User: An arginine sits among the greasy side chains of a strand-and-loop surface on the PD(D/E)XK endonuclease domain-containing protein from Paenibacillus apiarius. What does a nanobody need to bind there?

Target: MSLSQELQIGKAGEHLVCCDLITKGISAFLADQGLPYDVVIDDGVVGLKRVSVKTCTKKGSYGKAKEVYRFSLRSAKGACRAIRADSIDYVAFVFLDRRSVEYLPVSEITSPDGFLKQCIDFKSEGGTKYVIGKFSTI

Starting nanobody: EVQLVESGGGLVQAGGSLRLFCAASGFTFPKHFDAWLRQAPGKRREWVALILSSGRTYYADSVKDRFTISRDNAKNTVSLQMNSLKPEDTAIYFCARLGPYTPPLWGQGTQVTVSS

This is the structural model for those sequences.
Amino acid sequence: MSLSQELQIGKAGEHLVCCDLITKGISAFLADQGLPYDVVIDDGVVGLKRVSVKTCTKKGSYGKAKEVYRFSLRSAKGACRAIRADSIDYVAFVFLDRRSVEYLPVSEITSPDGFLKQCIDFKSEGGTKYVIGKFSTI
Amino acid sequence: EVQLVESGGGLVQAGGSLRLFCAASGFTFPKHFDAWLRQAPGKRREWVALILSSGRTYYADSVKDRFTISRDNAKNTVSLQMNSLKPEDTAIYFCARLGPYTPPLWGQGTQVTVSS
Repeated sequence: MSLSQELQIGKAGEHLVCCDLITKGISAFLADQGLPYDVVIDDGVVGLKRVSVKTCTKKGSYGKAKEVYRFSLRSAKGACRAIRADSIDYVAFVFLDRRSVEYLPVSEITSPDGFLKQCIDFKSEGGTKYVIGKFSTI
Repeated sequence: EVQLVESGGGLVQAGGSLRLFCAASGFTFPKHFDAWLRQAPGKRREWVALILSSGRTYYADSVKDRFTISRDNAKNTVSLQMNSLKPEDTAIYFCARLGPYTPPLWGQGTQVTVSS
């Protein structure tokens, strides 16, 4: 079985997250396949945390949304495409073209129905809630 | 409700051994992470050993080659064999389980005291 381009990009993002966290002194471990999270970390305070990794390769334009990094938070696993908020603690957003990562706690991106928002747009500069550089630490 | 209960702690002289047990009760998932962490007086809680559902293990440098984590899926227990104990191993030891769809589960902890 060969990896698709999408699977390889996702794998690259997971390794970048581990690299980013380890260089910041946070222990990080890749999770087994079949779990709703991709990385487990030790935050040094309350213990182990579950991290889902989402990777975007470049900016794009989507209708009126110009020059954004768009992340789909839908699960690629199982029949249910939405990710349950209680299955993870953080989402790591990988900007692969920038080799950088932003981290949001699940509480920042949960819909009232207990699932993650379906889509998050990041911009390079302010005027919006999700701006690159603002969430670079856990 | 699912609970984790640690046991096996106690007082031991330096160079001795102890085996900790963590019993999980209630509903279980087929895939999870199990871990032992410890907190010494005045220090942050630190991870000690992890075991993945695949059986792969990781150890903190401070305990490598002295401690062994193992899991018995039939009994739903996780254990930590601690050999060549040092006074700096004195801490409250906690087990933790990260499941696929539940918040992390934590035990209440068991005290290990290593005297010189």

Advisor: We can follow substitutions in the nanobody, judging each step against the working design, the best so far. All structures and binding effects here come from calculation, not experiment. Numbering runs sequentially along each chain, without an antibody scheme.

User: What does P to V at position 100 do?

Advisor: This CDR3 proline rests against target P36. The substitution is predicted to be deleterious, and the complex has no reliable pose. Proline's rigid ring may help shape the loop.

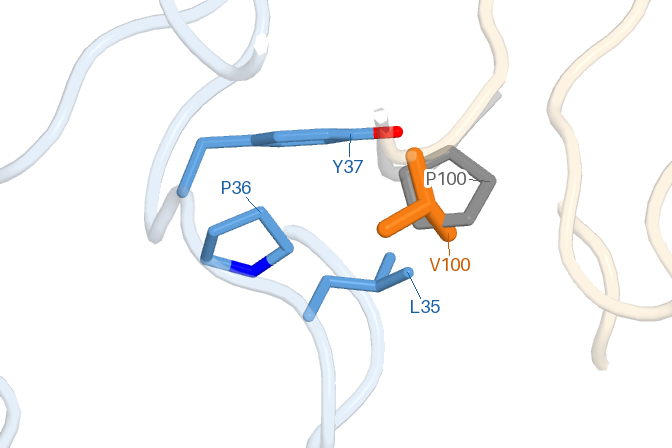
P to V at position 100 near target L35, P36 and Y37, with the old side chain gray, the new orange and the target blue. In every panel, a dashed line is a polar contact in that particular model; the discussion ignores those that don't recur across predictions.

User: And K to I at position 31, H to Y at 32 and P to I at 104?

Advisor: In CDR1, K31 hydrogen-bonds to the target's Q33 backbone and touches its G34, while H32 has no steady partner. CDR3's P104 grazes target L48 and R50. The trio ranks higher and becomes the working design. I31 lies against target G34 and L35, Y32 brushes target D32, and I104 packs against L48 and R50. Added hydrophobic contact plausibly helps, though no single substitution can be credited.

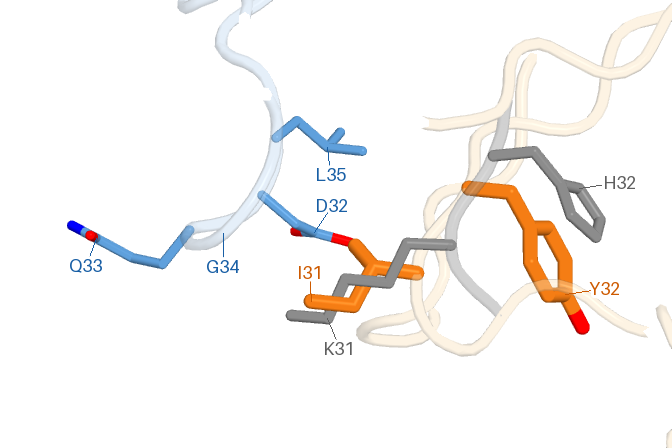
K to I at position 31 and H to Y at 32, with target D32 through L35.

User: What about Y to A at position 58, G to L at 99 and I to Y at 104?

Advisor: Y58 in CDR2 leans on target F29, G99 skims target L35 and Y37, and I104 covers target L48 and R50. The predicted loss is large, with no trustworthy pose. Removing an aromatic contact or crowding CDR3 could each be responsible.

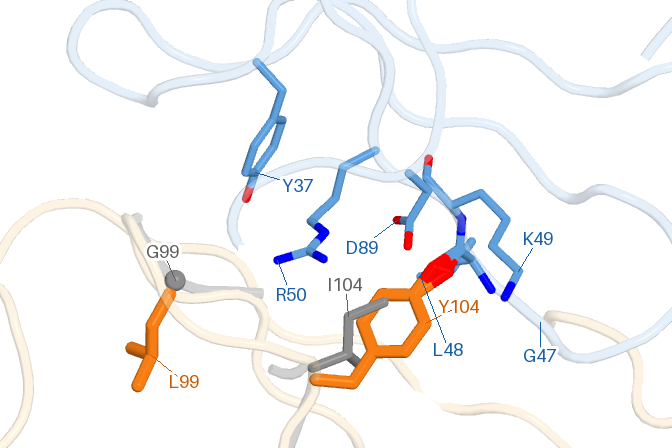
I to Y at position 104 and G to L at 99, near target Y37, L48 and R50.

User: L to I at position 52, with T to Y at 102?

Advisor: L52 touches target D32, and T102's backbone hydrogen-bonds to target R50. This pair ranks far lower. The model cannot place the nanobody confidently, so contacts offer no explanation.

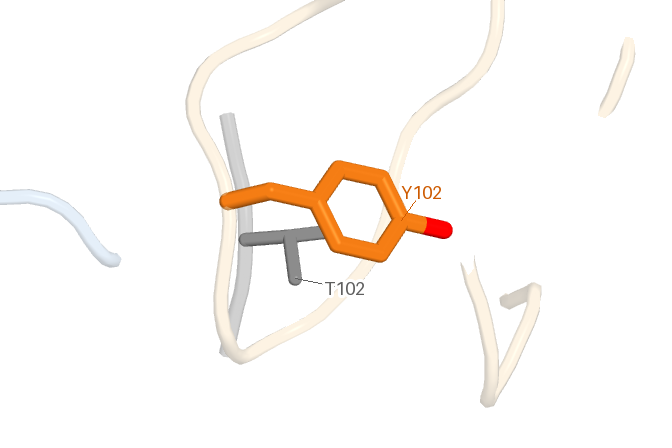
T to Y at position 102, with no target residue close enough to draw.

User: Suppose we make P to R at position 100?

Advisor: P100 now sits against target L35. Arginine is predicted to be strongly deleterious, again without a dependable pose. Like the valine result, this suggests the loop relies on proline's shape.

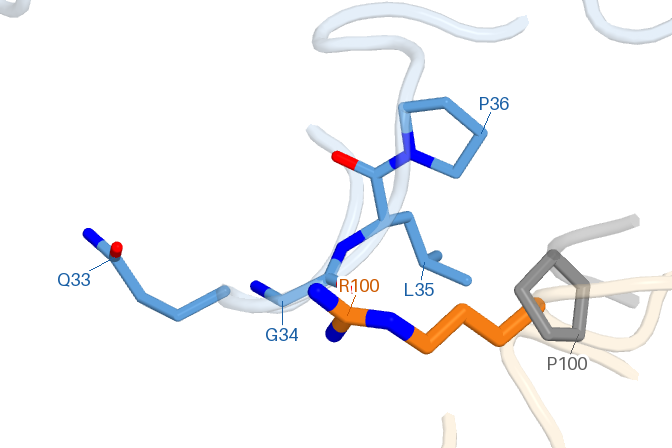
P to R at position 100, overlaid on the earlier pose beside target Q33 through P36.

User: How does F to I at position 33 fare?

Advisor: F33 in CDR1 contacts target V40. Isoleucine brings a predicted gain and is carried forward. It meets target A31 and L35 instead, while binder P103 picks up target D86 and binder S53 loses one hydrogen bond to target D32. A compact, branched side chain probably fits this hydrophobic patch better.

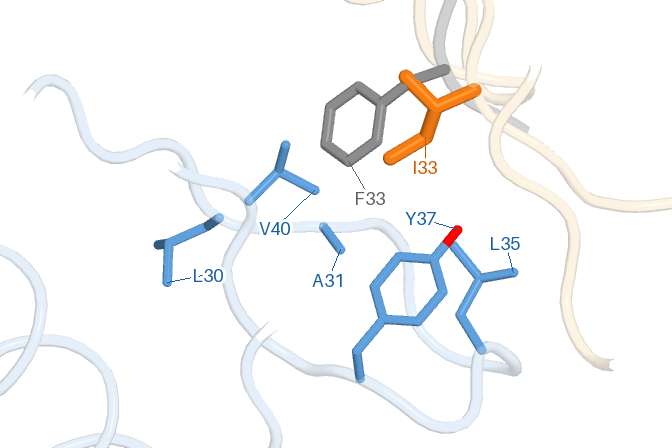
F to I at position 33, among target A31, L35 and V40.

User: Take S to P at position 53, L to F at 98 and T to N at 102.

Advisor: The backbones of S53, L98 and T102 hydrogen-bond to target D32, Y37 and R50 respectively, and L98 also nestles against target V40, L48 and R50. The combination ranks lower. N102 bonds to R50 and target D86, but F98 loses V40, and P53, lacking a backbone NH, merely packs against D32 and target L35. Those losses may outweigh the new bonds.

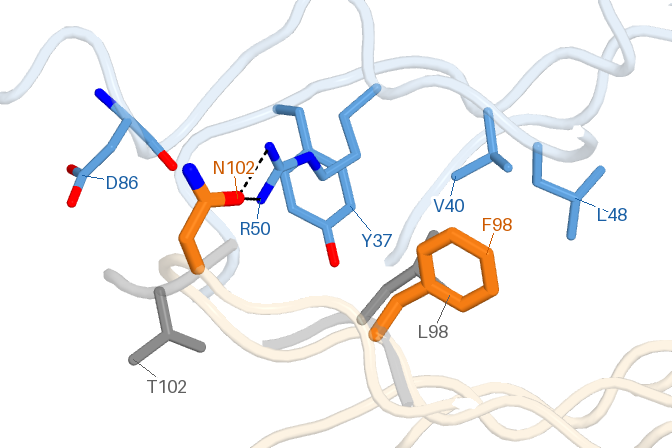
L to F at position 98 and T to N at 102, near target V40, R50 and D86.

User: Y to S at position 101?

Advisor: Y101 only skirts target A82, D86 and S87. The substitution is predicted to be neutral and is not kept. Serine still grazes D86 and S87, so the ring apparently contributes little in this design.

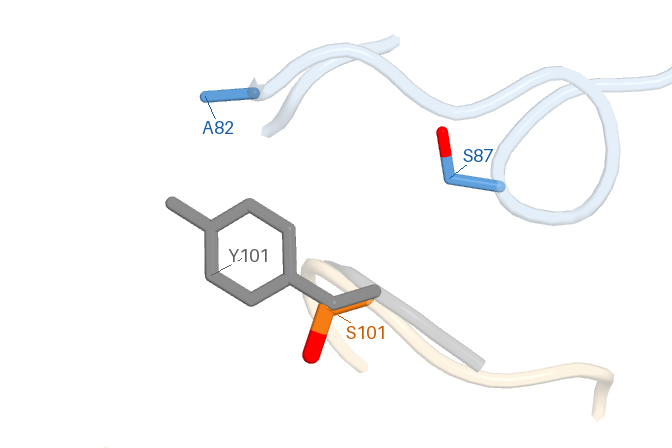
Y to S at position 101, beside target A82 and S87.

User: What happens with I to H at position 104?

Advisor: I104 lies across target L48 and R50. Histidine gives a predicted loss. It touches target G47 and L48 and bonds to the L48 backbone, but leaves R50, while the binder's L37 loses L48. An aliphatic side chain seems to suit this spot better than a polar ring.

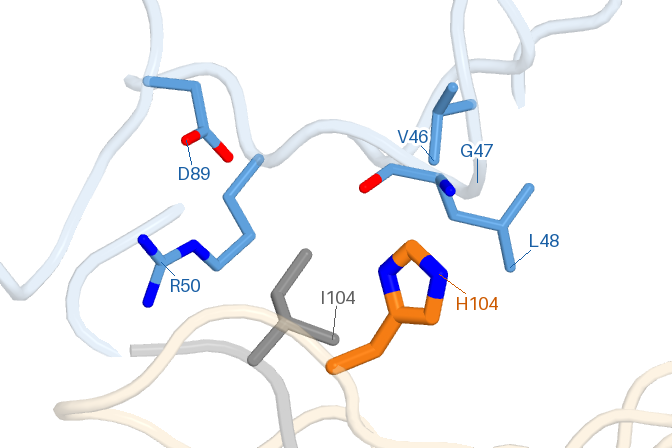
I to H at position 104, near target G47, L48 and R50.

User: And T to S at position 102?

Advisor: T102 holds target R50 through its backbone. Serine ranks about level, so threonine stays. The same bond persists, suggesting that threonine's methyl group matters little.

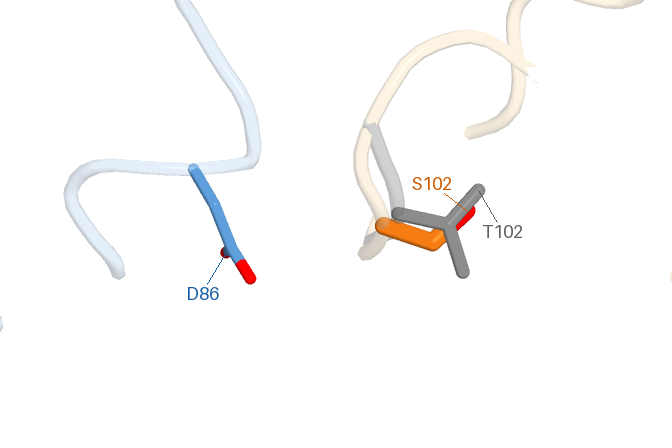
T to S at position 102, beside target D86.

User: Consider L to S at position 98, G to S at 99 and P to R at 103.

Advisor: L98 packs against target V40, L48 and R50, the backbones of L98 and G99 bond to target Y37, and P103 touches target D86. A large predicted loss follows, with no credible pose. Losing leucine's hydrophobic bulk is one possible cause, altered loop shape another.

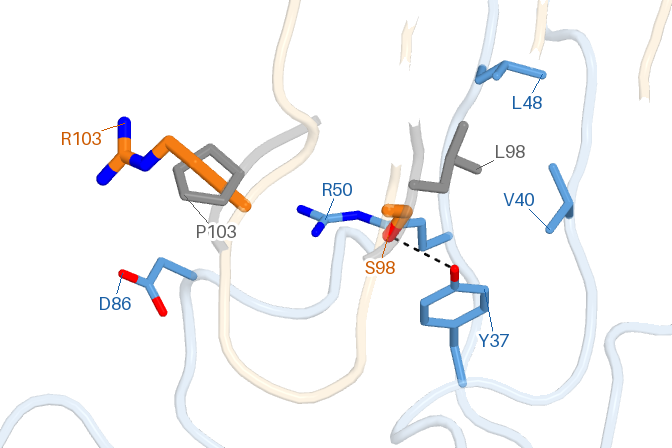
L to S at position 98 and P to R at 103, near target V40, L48 and D86.

User: What of G to D at position 99 alone?

Advisor: G99 makes that backbone bond to target Y37. Aspartate ranks much lower. The bond disappears, and D99 makes only glancing contact with Y37 and target R50. There may be little room for a side chain here.

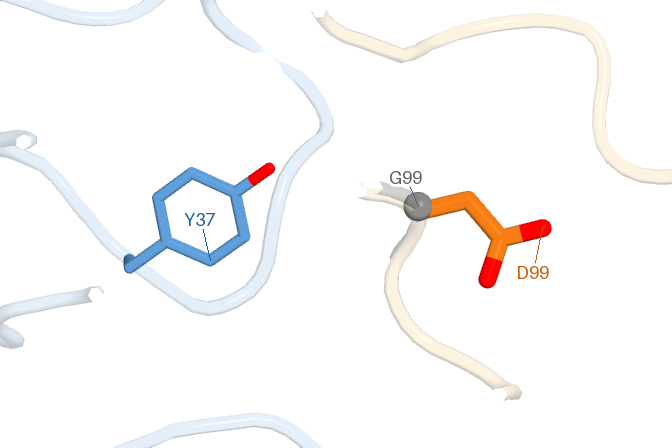
G to D at position 99, beside target Y37.

User: L to T at position 52, L to A at 98 and P to G at 103?

Advisor: L52 touches target D32, L98 covers target V40, L48 and R50, and P103 meets target D86. Together these are predicted to be highly deleterious. T52 adds a hydrogen bond to D32, but A98 keeps only its backbone bond to target Y37, and G103 hardly reaches D86. Lost packing and a looser CDR3 are plausible causes.

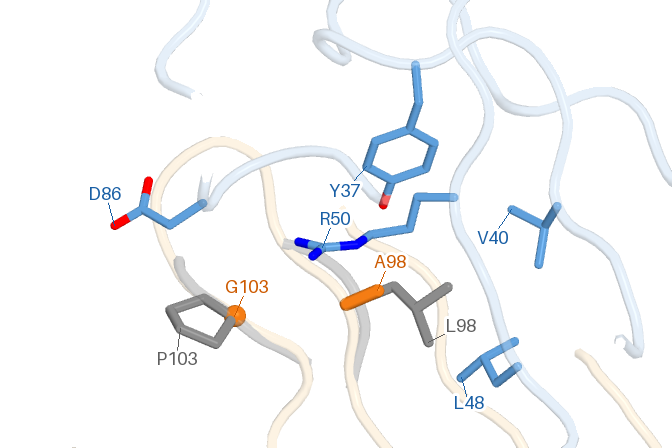
L to A at position 98 and P to G at 103, near target V40, L48 and D86.

User: How about L to T at position 50, with T to D at 102?

Advisor: The binder's L50 rests on target F29, and T102 has its backbone bond to target R50. The pair yields a predicted gain and becomes the working design. T50 still touches F29, while D102 forms a salt bridge with R50 and a backbone-to-backbone bond with target D86. Binder P100 and Y101 engage target S87 and D86, and binder Y58 bonds to the target's L30 backbone, though binder L98 gives up Y37 and R50. Charge pairing probably helps, but this step cannot separate the two substitutions.

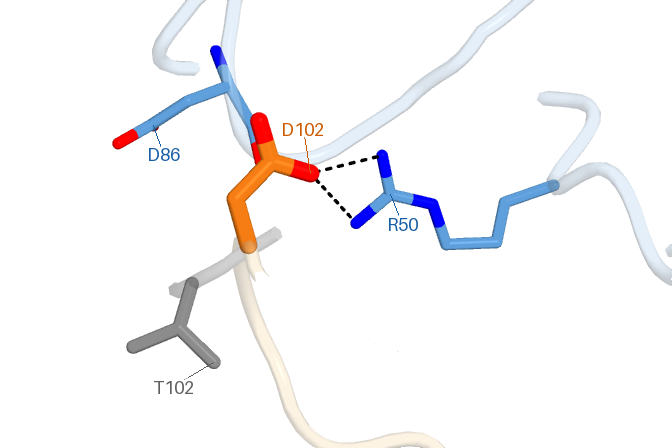
T to D at position 102, with target R50 and D86.

User: Then D to L at position 102?

Advisor: D102 pairs with target R50 and bonds to the target's D86 backbone. Leucine ranks lower. It touches both and keeps the backbone bond, but the salt bridge goes, as does binder P100's bond to target S87. That points to the negative charge being useful.

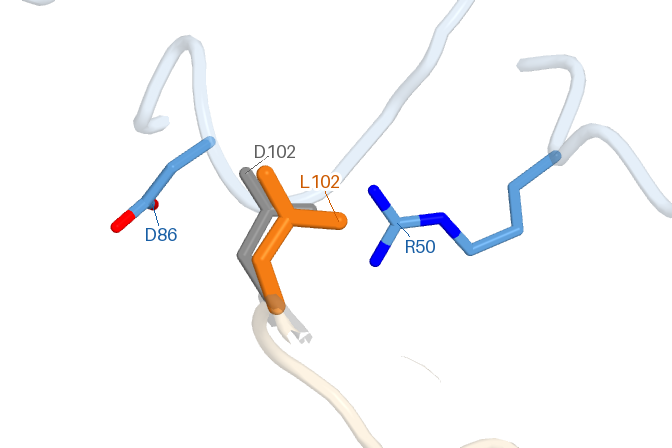
D to L at position 102, with target R50 and D86.

User: I to M at position 33, Y to L at 58 and Y to D at 101?

Advisor: I33 contacts target A31 and L35, Y58 lies on target F29 and bonds to the target's L30 backbone, and Y101 touches target D86. The result is a large predicted loss. M33 trades L35 for target V40, L58 loses F29 and the bond, and D101 no longer packs against D86. Any of these could contribute.

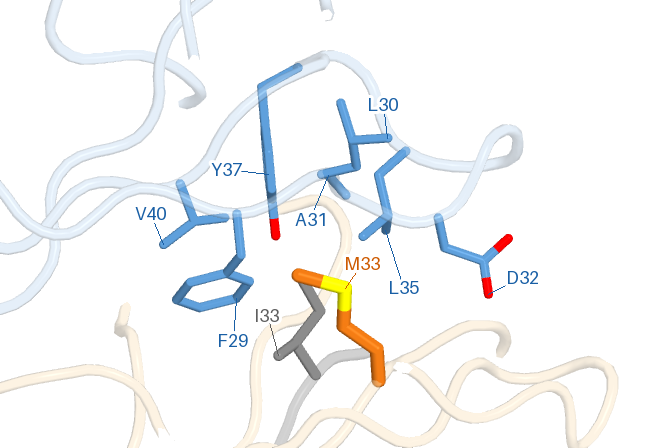
I to M at position 33, near target A31, L35 and V40.

User: And T to L at position 50, with Y to S at 101?

Advisor: Binder T50 touches target F29, and Y101 leans on target D86. The pair is predicted to be deleterious. L50 keeps F29, but S101 barely reaches D86, and binder Y58 and P100 lose their bonds to target L30 and S87. Serine is neutral at the earlier step, which may implicate leucine, but tyrosine has since gained a contact, so either could matter.

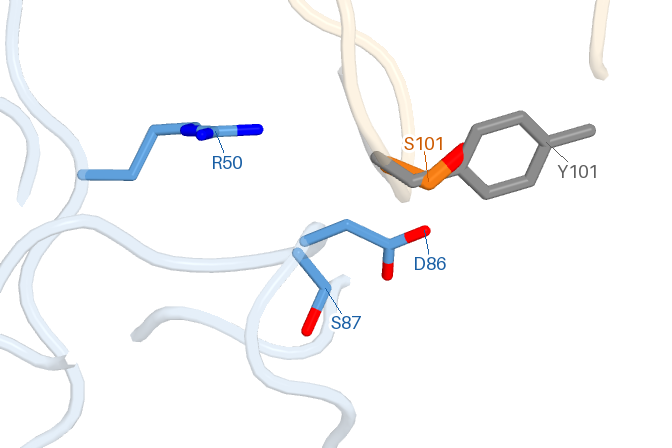
Y to S at position 101, near target R50, D86 and S87.

User: Which design comes out best?

Advisor: The one carrying I31, Y32, I33, T50, D102 and I104. It ranks far higher than the start, with a confidently predicted interface.

Final nanobody: EVQLVESGGGLVQAGGSLRLFCAASGFTFPIYIDAWLRQAPGKRREWVATILSSGRTYYADSVKDRFTISRDNAKNTVSLQMNSLKPEDTAIYFCARLGPYDPILWGQGTQVTVSS

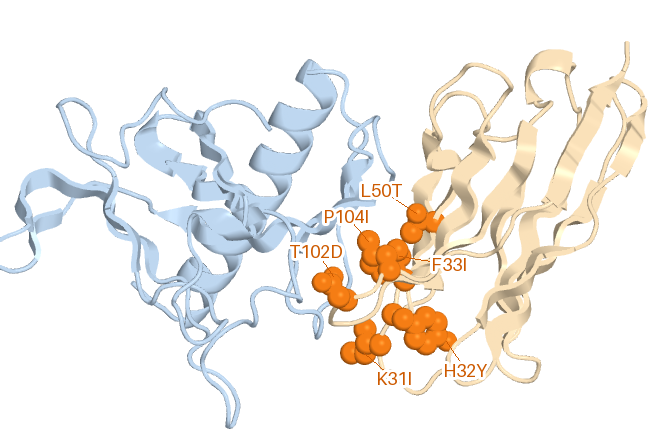
The final complex, with the target pale blue, the binder pale orange and side chains that differ from the start as orange spheres.

User: So what does this target want from a binder?

Advisor: The predictions favor hydrophobic packing bordered by polar anchors. On the binder, that means an acid at 102 facing target R50, isoleucine at 33 against target A31 and L35, and isoleucine over histidine at 104. They also favor keeping glycine at 99 and proline at 100 beside target Y37 and P36.

Less certainly, since these change only in groups, they favor isoleucine at 31, threonine at 50, tyrosine at 58 on target F29, and leucine at 98 on target V40 and L48. Binder W47, which also covers F29, and S54, which bonds to target D32 alongside binder S53, carry part of the interface but are never varied.

The predictions weigh against replacing binder G99 or P100, shrinking L98 or Y58, and swapping the charge at 102 for a greasy side chain.